# Editing a nanobody against SpaK

Our target is SpaK, a surface presentation of antigens protein from Vibrio, or possibly one domain of it.

Target sequence: MYRDPLSFSQNTTQDLAQSVRHALMQLGCSEELLLGFDSYSTIKMEFDDCEDVHISLENDRLWLWSRFNTKVSDLNHFSLSILKLLSKPMLNVETSQPVIGECEDGFEIKALVNPNCVDNVSEFSSVVEDFHSVIKSVLNEAA

Starting nanobody: EVQLVESGGGLVQAGGSLRLSCVASGITLSLGVLAWYRQPPGNERDWVATIYREIKFLADSVKGRFTVSRDNAKNTLYLQMNSLEPEDTATYYCWDKPRDIWGQGTLVTVSS

Predicted complex (target, then binder):
Amino acid sequence: MYRDPLSFSQNTTQDLAQSVRHALMQLGCSEELLLGFDSYSTIKMEFDDCEDVHISLENDRLWLWSRFNTKVSDLNHFSLSILKLLSKPMLNVETSQPVIGECEDGFEIKALVNPNCVDNVSEFSSVVEDFHSVIKSVLNEAA
Amino acid sequence: EVQLVESGGGLVQAGGSLRLSCVASGITLSLGVLAWYRQPPGNERDWVATIYREIKFLADSVKGRFTVSRDNAKNTLYLQMNSLEPEDTATYYCWDKPRDIWGQGTLVTVSS
């Protein structure tokens, strides 16, 4: 059966946004925060013991990310520790590892989530928890 | 008999702080979604905060001022409210979503 590539792309993007919206509701995100939720939306998840974790849709890409106010140049003393943390594979991350990047006021850690895990709340919560664990470890090393 | 009991409400001046508690009796607080809602006088019940394991969501109106937490040893859900405003005046309810049970509420009044 022949599939229209444009139709498939549009349906996949809308399906992902709906799946992510539903998964966030299963984690307890209120409909209030999901008003106007679409393929370019960001939701903040708060934790007691580390920087906030953000989940963002960028069309057909699903990202987890956190930002730190520490300059990358100031990580010199912890670079090996940070490298070891970021080199470990994460389940349900498309590149297997999170990445570090420079931003305006410091650095960020990002993970490109495999969108297939979104349909299972247990797998989705696990990738969020695994990312949280990485952020907590980065914070402890940078302290 | 399973019930949720809120406490810690009262009268407080604007800018003040309160900590609300929600104690479960007859059962352990669910490992699923737990939430705080509030009902301002004469209005519908509004969502305030949610906790699922360590993941927390806060309503925009309370972000930066309120924090939700749980203490499994005490079988208690907490809402820490700082920098209170008169608009925070409401009856506050806790909700155990998997069991669909609510507490009876605790009144918070914030005076200017």

The site on SpaK combines a strand, Ile43 to Glu46, the loop residues Phe47 and Asp48, a helix-and-loop stretch from Gln26 to Leu33, and a helix bearing Val128, Glu129 and His132. The nanobody meets it mainly through CDR2. Numbering runs sequentially along each chain, with no antibody scheme.

Every effect comes from comparing predicted interfaces, so structures and outcomes alike are computed, not measured. We compare each mutant with the baseline, the best design so far, and keep its edits only if it improves.

## Threonine in place of Gly32, valine in place of Glu54

This mutant's predicted affinity is maintained. Binder position 32 makes no steady contact either way. Valine gives up a hydrogen bond to target His132 but escapes the like charge of Asp49, and rests against Phe47, Glu129 and His132. Loss and gain may cancel.

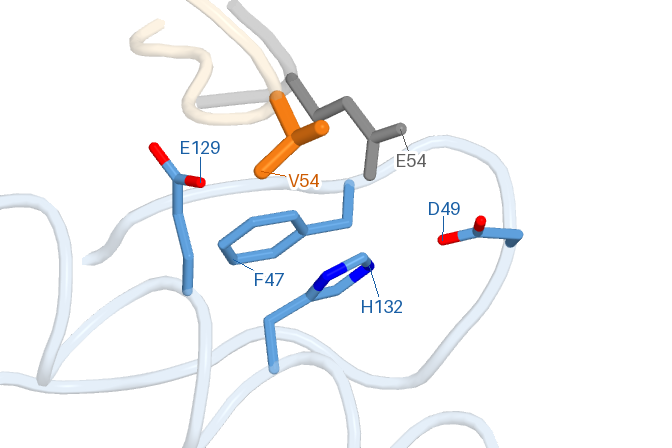
Valine (orange) in place of Glu54 (gray), with target Phe47, Asp49, Glu129 and His132 in blue. Each close-up shows one of several predicted models, with close polar atoms joined by dashes; some don't hold up in repeat predictions, and the text doesn't count them.

## Lysine in place of Tyr52

For this binder, lysine here is predicted to be binding-neutral. It keeps tyrosine's contact with target Leu27 and adds a hydrogen bond to the Gln26 backbone, while binder Ile55 loses target Val128, perhaps offsetting that gain.

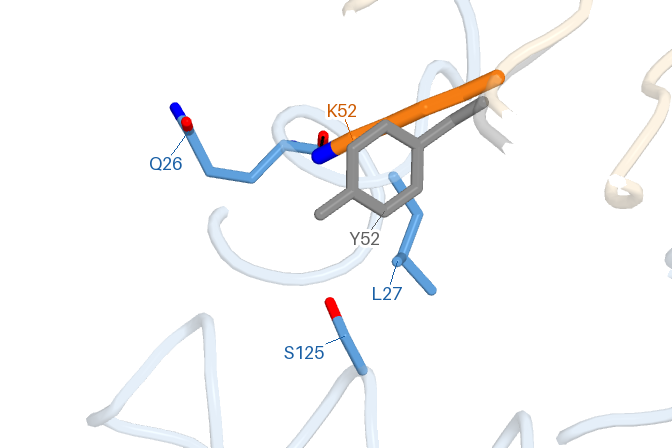
Lysine in place of Tyr52, with target Gln26, Leu27 and Ser125.

## Histidine in place of Arg53, asparagine in place of Phe57

The modelled interface after these edits is plausibly far less stable. In the baseline, Arg53 forms a salt bridge with target Glu129, and Phe57 nestles among target Leu27, Gly28, Cys29, Leu33, Ile43 and Met45. The mutant cannot be placed reliably, and either edit could be responsible.

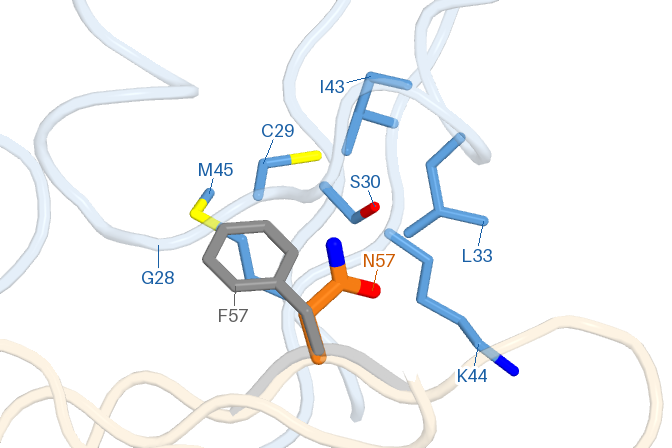
Asparagine in place of Phe57, laid onto the earlier pose, with target Cys29, Leu33, Ile43 and Met45.

## Glycine in place of Tyr52

The glycine mutant's predicted affinity falls sharply, and its position on SpaK becomes uncertain. Glycine removes the side chain that lies against target Leu27 and may also loosen CDR2.

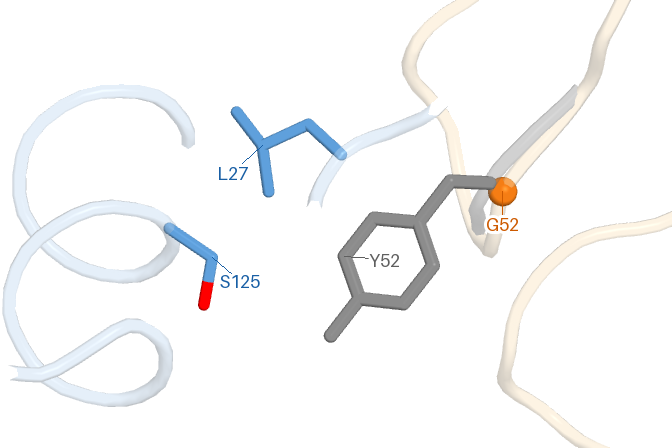
Glycine in place of Tyr52, laid onto the earlier pose, with target Leu27 and Ser125.

## Glutamine in place of Tyr52

Glutamine is predicted to hinder binding, though less than glycine. Its amide may cover target Leu27 less well than the ring does, but we have no dependable complex to check.

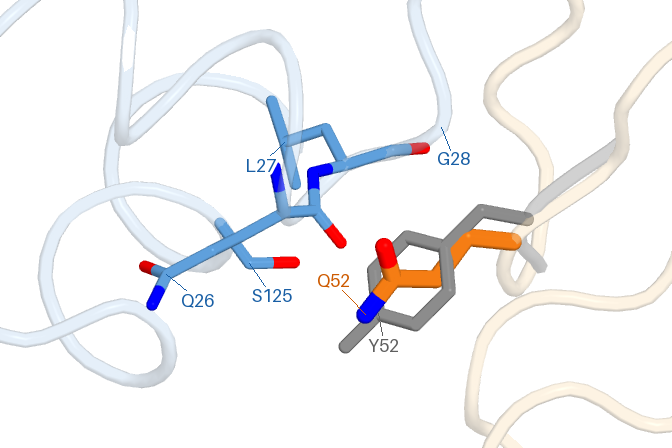
Glutamine in place of Tyr52, with target Gln26, Leu27 and Gly28.

## Valine in place of Phe57

With valine, the modelled interface is plausibly much less stable, and no clear arrangement emerges. Valine is hydrophobic too, but probably too short to span the target surface from Leu27 to Met45.

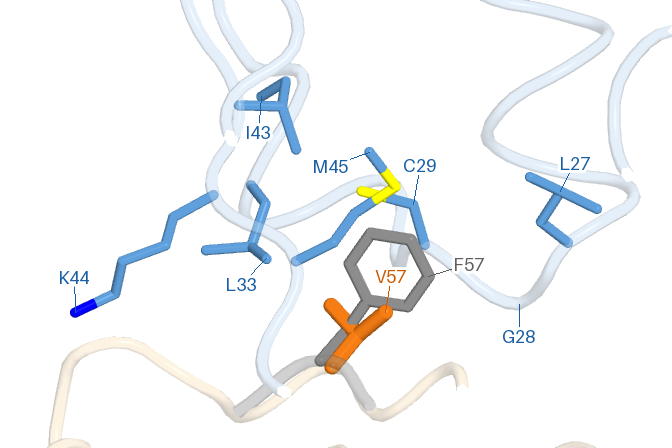
Valine in place of Phe57, laid onto the earlier pose, with target Leu27, Leu33, Ile43 and Met45.

## Leucine in place of both Glu54 and Phe57

This mutant's computed affinity drops steeply, leaving its contacts unresolved. Since position 54, beside target Phe47, tolerates valine, we suspect the missing ring against target Leu33 and Met45, though the edits are not separated.

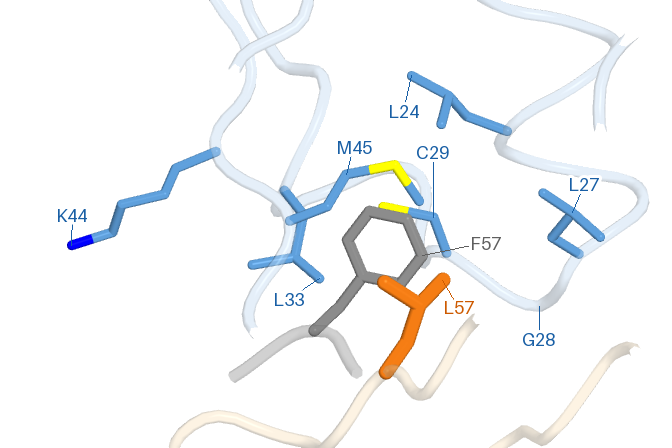
Leucine in place of Phe57, with target Leu27, Cys29, Leu33 and Met45.

## Asparagine in place of Thr50

Asparagine is predicted to help binding, and it joins the baseline. Like threonine, it hydrogen-bonds to the backbone of target Gly28. However, it no longer packs against that residue, and binder Phe57 loses target Leu27, so the contacts do not explain the gain.

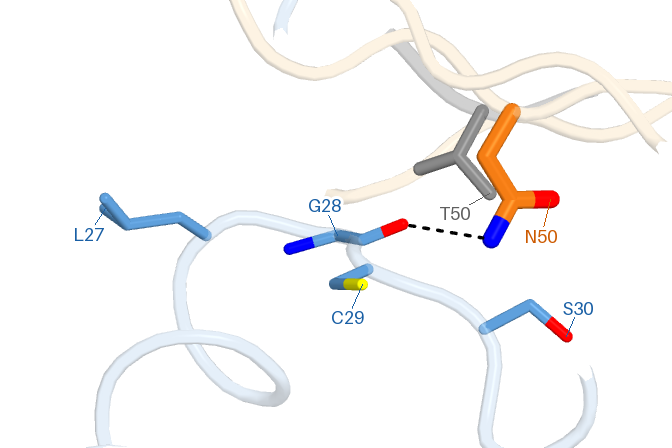
Asparagine in place of Thr50, with target Leu27, Gly28, Cys29 and Ser30.

## Tyrosine in place of Arg53

The modelled interface after this edit is plausibly far less stable, with no trustworthy placement. In this baseline, arginine hydrogen-bonds to target Ser125 and pairs with Glu129. A neutral ring cannot form that salt bridge, which likely explains the loss.

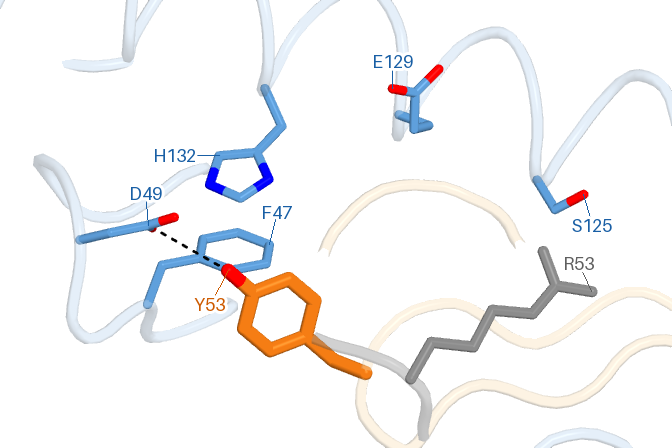
Tyrosine in place of Arg53, with target Ser125, Glu129 and His132.

## Glutamate in place of Tyr52, methionine in place of Ile55

Predicted affinity decreases greatly, and the new contacts are uncertain. Tyr52 covers target Leu27, while Ile55 sits against target Met45 and Phe47. An acid may suit this already acidic site poorly, or flexible methionine may fit less snugly.

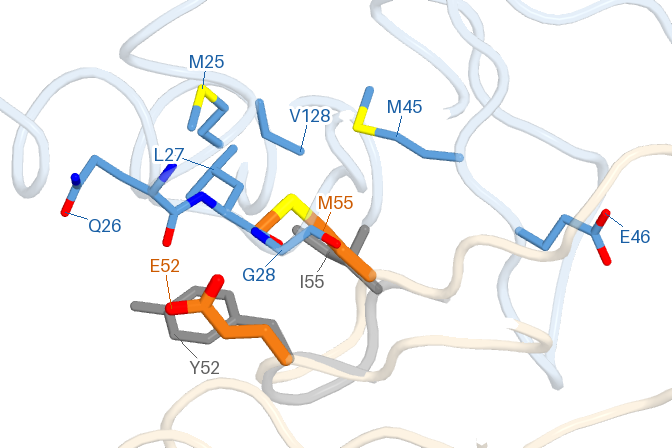
Glutamate in place of Tyr52 and methionine in place of Ile55, laid onto the earlier pose, with target Leu27, Met45 and Val128.

## Tyrosine in place of Lys56, threonine in place of Leu58

Together these edits are predicted to help binding greatly, and both are carried forward. Tyrosine gives up lysine's salt bridge to target Asp48, keeps the backbone-to-backbone hydrogen bond with Glu46, and spreads across Glu46, Phe47 and Asp48.

Where leucine only touches target Glu46, threonine adds hydrogen bonds from both its backbone and its side chain. Binder Lys63 also gains a salt bridge to that glutamate. Surrounding a carboxylate with polar partners plausibly pays, though neither edit can take the credit alone.

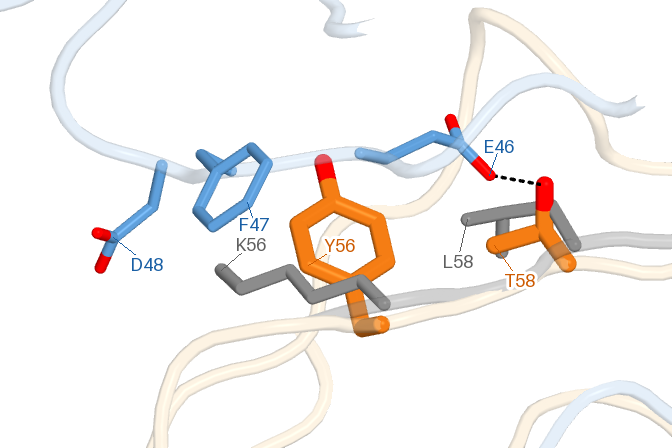
Tyrosine in place of Lys56 and threonine in place of Leu58, with target Glu46, Phe47 and Asp48.

## Valine in place of Glu54

With valine alone, the modelled interface is plausibly as stable as before. It stays against target Phe47, trades His132 for Glu129, and removes the like charge near Asp49. That repulsion seems to cost little.

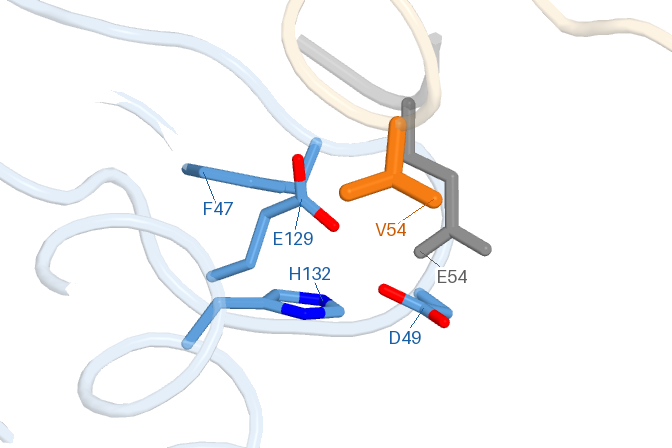
Valine in place of Glu54, with target Phe47, Asp49, Glu129 and His132.

## Lysine in place of Tyr52, on the current baseline

This time the lysine mutant's predicted affinity falls sharply. Tyrosine's ring leaves target Leu27, and no convincing complex results. The same edit is neutral in the starting design, and the contacts do not explain the difference.

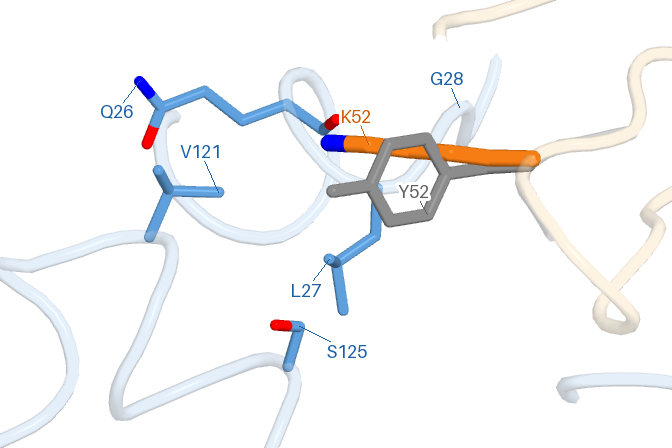
Lysine in place of Tyr52, laid onto the earlier pose, with target Gln26, Leu27 and Gly28.

## Valine in place of both Arg53 and Glu54

The two valines are predicted to hinder binding severely, leaving the binder's position unclear. Valine at 54 alone is neutral on this baseline, which points to the loss of Arg53, presumably through its salt bridge with target Glu129.

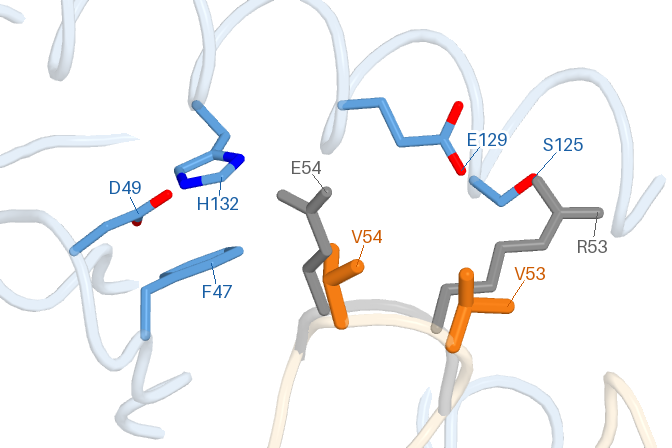
Valines in place of Arg53 and Glu54, laid onto the earlier pose, with target Phe47, Glu129 and His132.

## Histidine in place of both Phe57 and Thr58

The modelled interface with two histidines is plausibly far less stable, and its geometry is uncertain. A polar ring may suit target Leu33, Ile43 and Met45 poorly, and threonine's hydroxyl is no longer there for Glu46. We cannot apportion the damage.

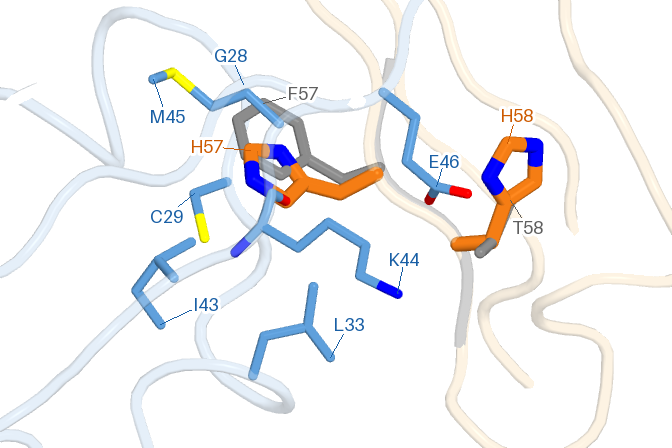
Histidines in place of Phe57 and Thr58, laid onto the earlier pose, with target Leu33, Ile43, Met45 and Glu46.

## Leucine in place of Ile55, aspartate in place of Tyr56

This mutant's expected affinity decreases greatly, with no settled complex. Aspartate swaps a broad ring for a negative charge near target Glu46 and Asp48, inviting repulsion. Leucine's different branching may also disturb the fit against target Met45, Phe47 and Val128.

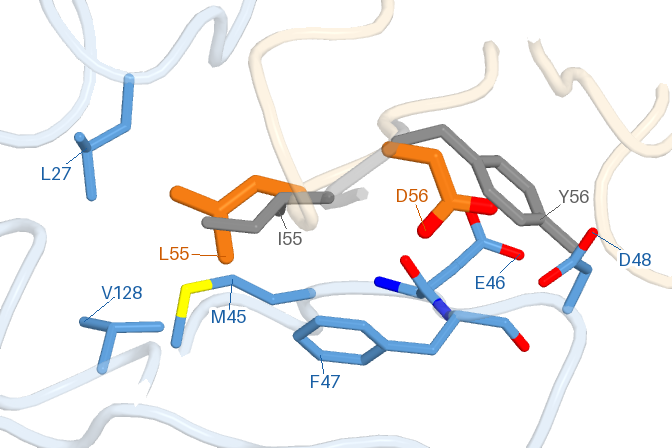
Leucine in place of Ile55 and aspartate in place of Tyr56, laid onto the earlier pose, with target Met45, Glu46, Phe47 and Asp48.

## Asparagine in place of Leu31, lysine in place of Tyr52

This pair is predicted to help binding, and both enter the baseline. Where tyrosine touches only target Leu27, lysine also reaches Gly28 and hydrogen-bonds to the Gln26 backbone. Binder Ile55 trades target Val128 for Leu27, binder Val33 leaves target Gly28, and binder Glu54 is no longer close to target Asp49.

Now, lysine alone fares badly on the same baseline, so Asn31 makes the difference in its company. Yet this CDR1 position has no steady target contact before or after. Perhaps it acts through the shape of the binder's loops.

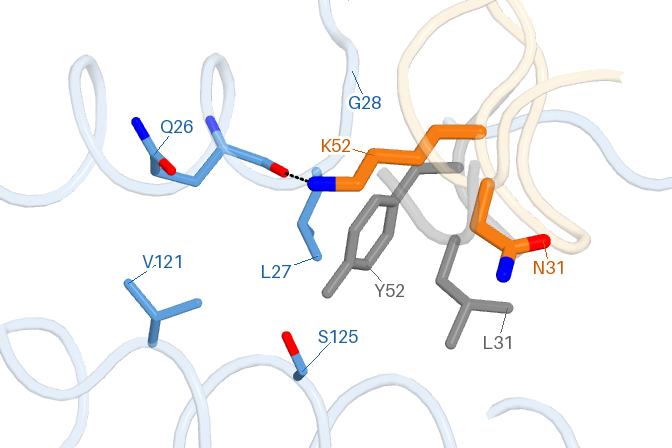
Asparagine in place of Leu31 and lysine in place of Tyr52, with target Gln26, Leu27 and Gly28.

## Phenylalanine in place of Glu54

The modelled interface with phenylalanine is plausibly as stable as before, so glutamate stays. The ring keeps target Phe47 and His132 and adds Glu129, while binder Ser69 meets target Asp48. More contact brings no evident benefit here.

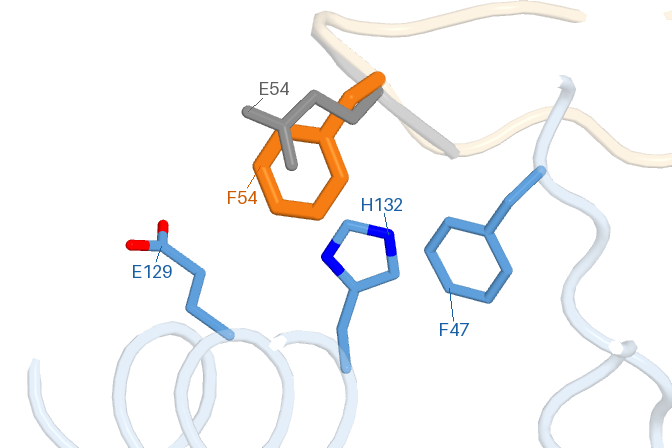
Phenylalanine in place of Glu54, with target Phe47, Glu129 and His132.

## What SpaK wants from a binder

The best design carries Asn31, Asn50, Lys52, Tyr56 and Thr58. Its interface is confidently modelled, and it is predicted to bind far better than the start.

Final nanobody: EVQLVESGGGLVQAGGSLRLSCVASGITLSNGVLAWYRQPPGNERDWVANIKREIYFTADSVKGRFTVSRDNAKNTLYLQMNSLEPEDTATYYCWDKPRDIWGQGTLVTVSS

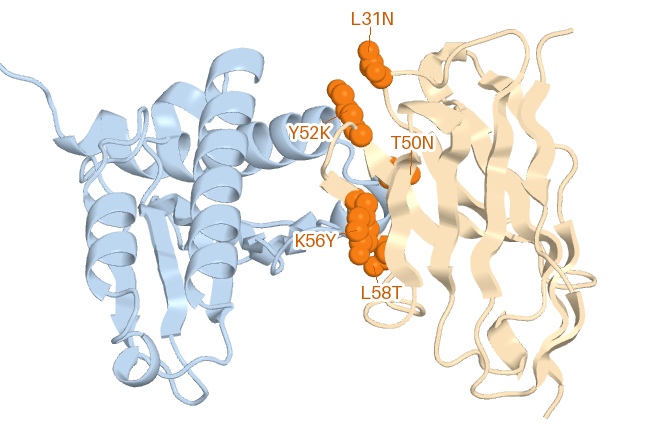
The whole final complex, with SpaK pale blue, the nanobody pale orange and the changed side chains as orange spheres.

The predictions favor a hydrophobic centre: binder Phe57 against target Leu33, Ile43 and Met45, flanked by binder Ile55 and the unedited framework Trp47. Around it, they favor a positive Arg53 for target Glu129, and binder Tyr56, Thr58 and Lys63 offering a ring, hydrogen bonds and a charge to target Glu46. Polar Asn50 and Lys52 engage the target backbone, although the lysine is favored only alongside Asn31.

Binder position 54 is permissive, accepting glutamate, valine or phenylalanine. The predictions argue against shrinking Phe57, neutralizing Arg53, or putting glycine or glutamine at 52. More tentatively, since these come in paired edits, they also argue against polar residues at 57 and acids at 52 or 56.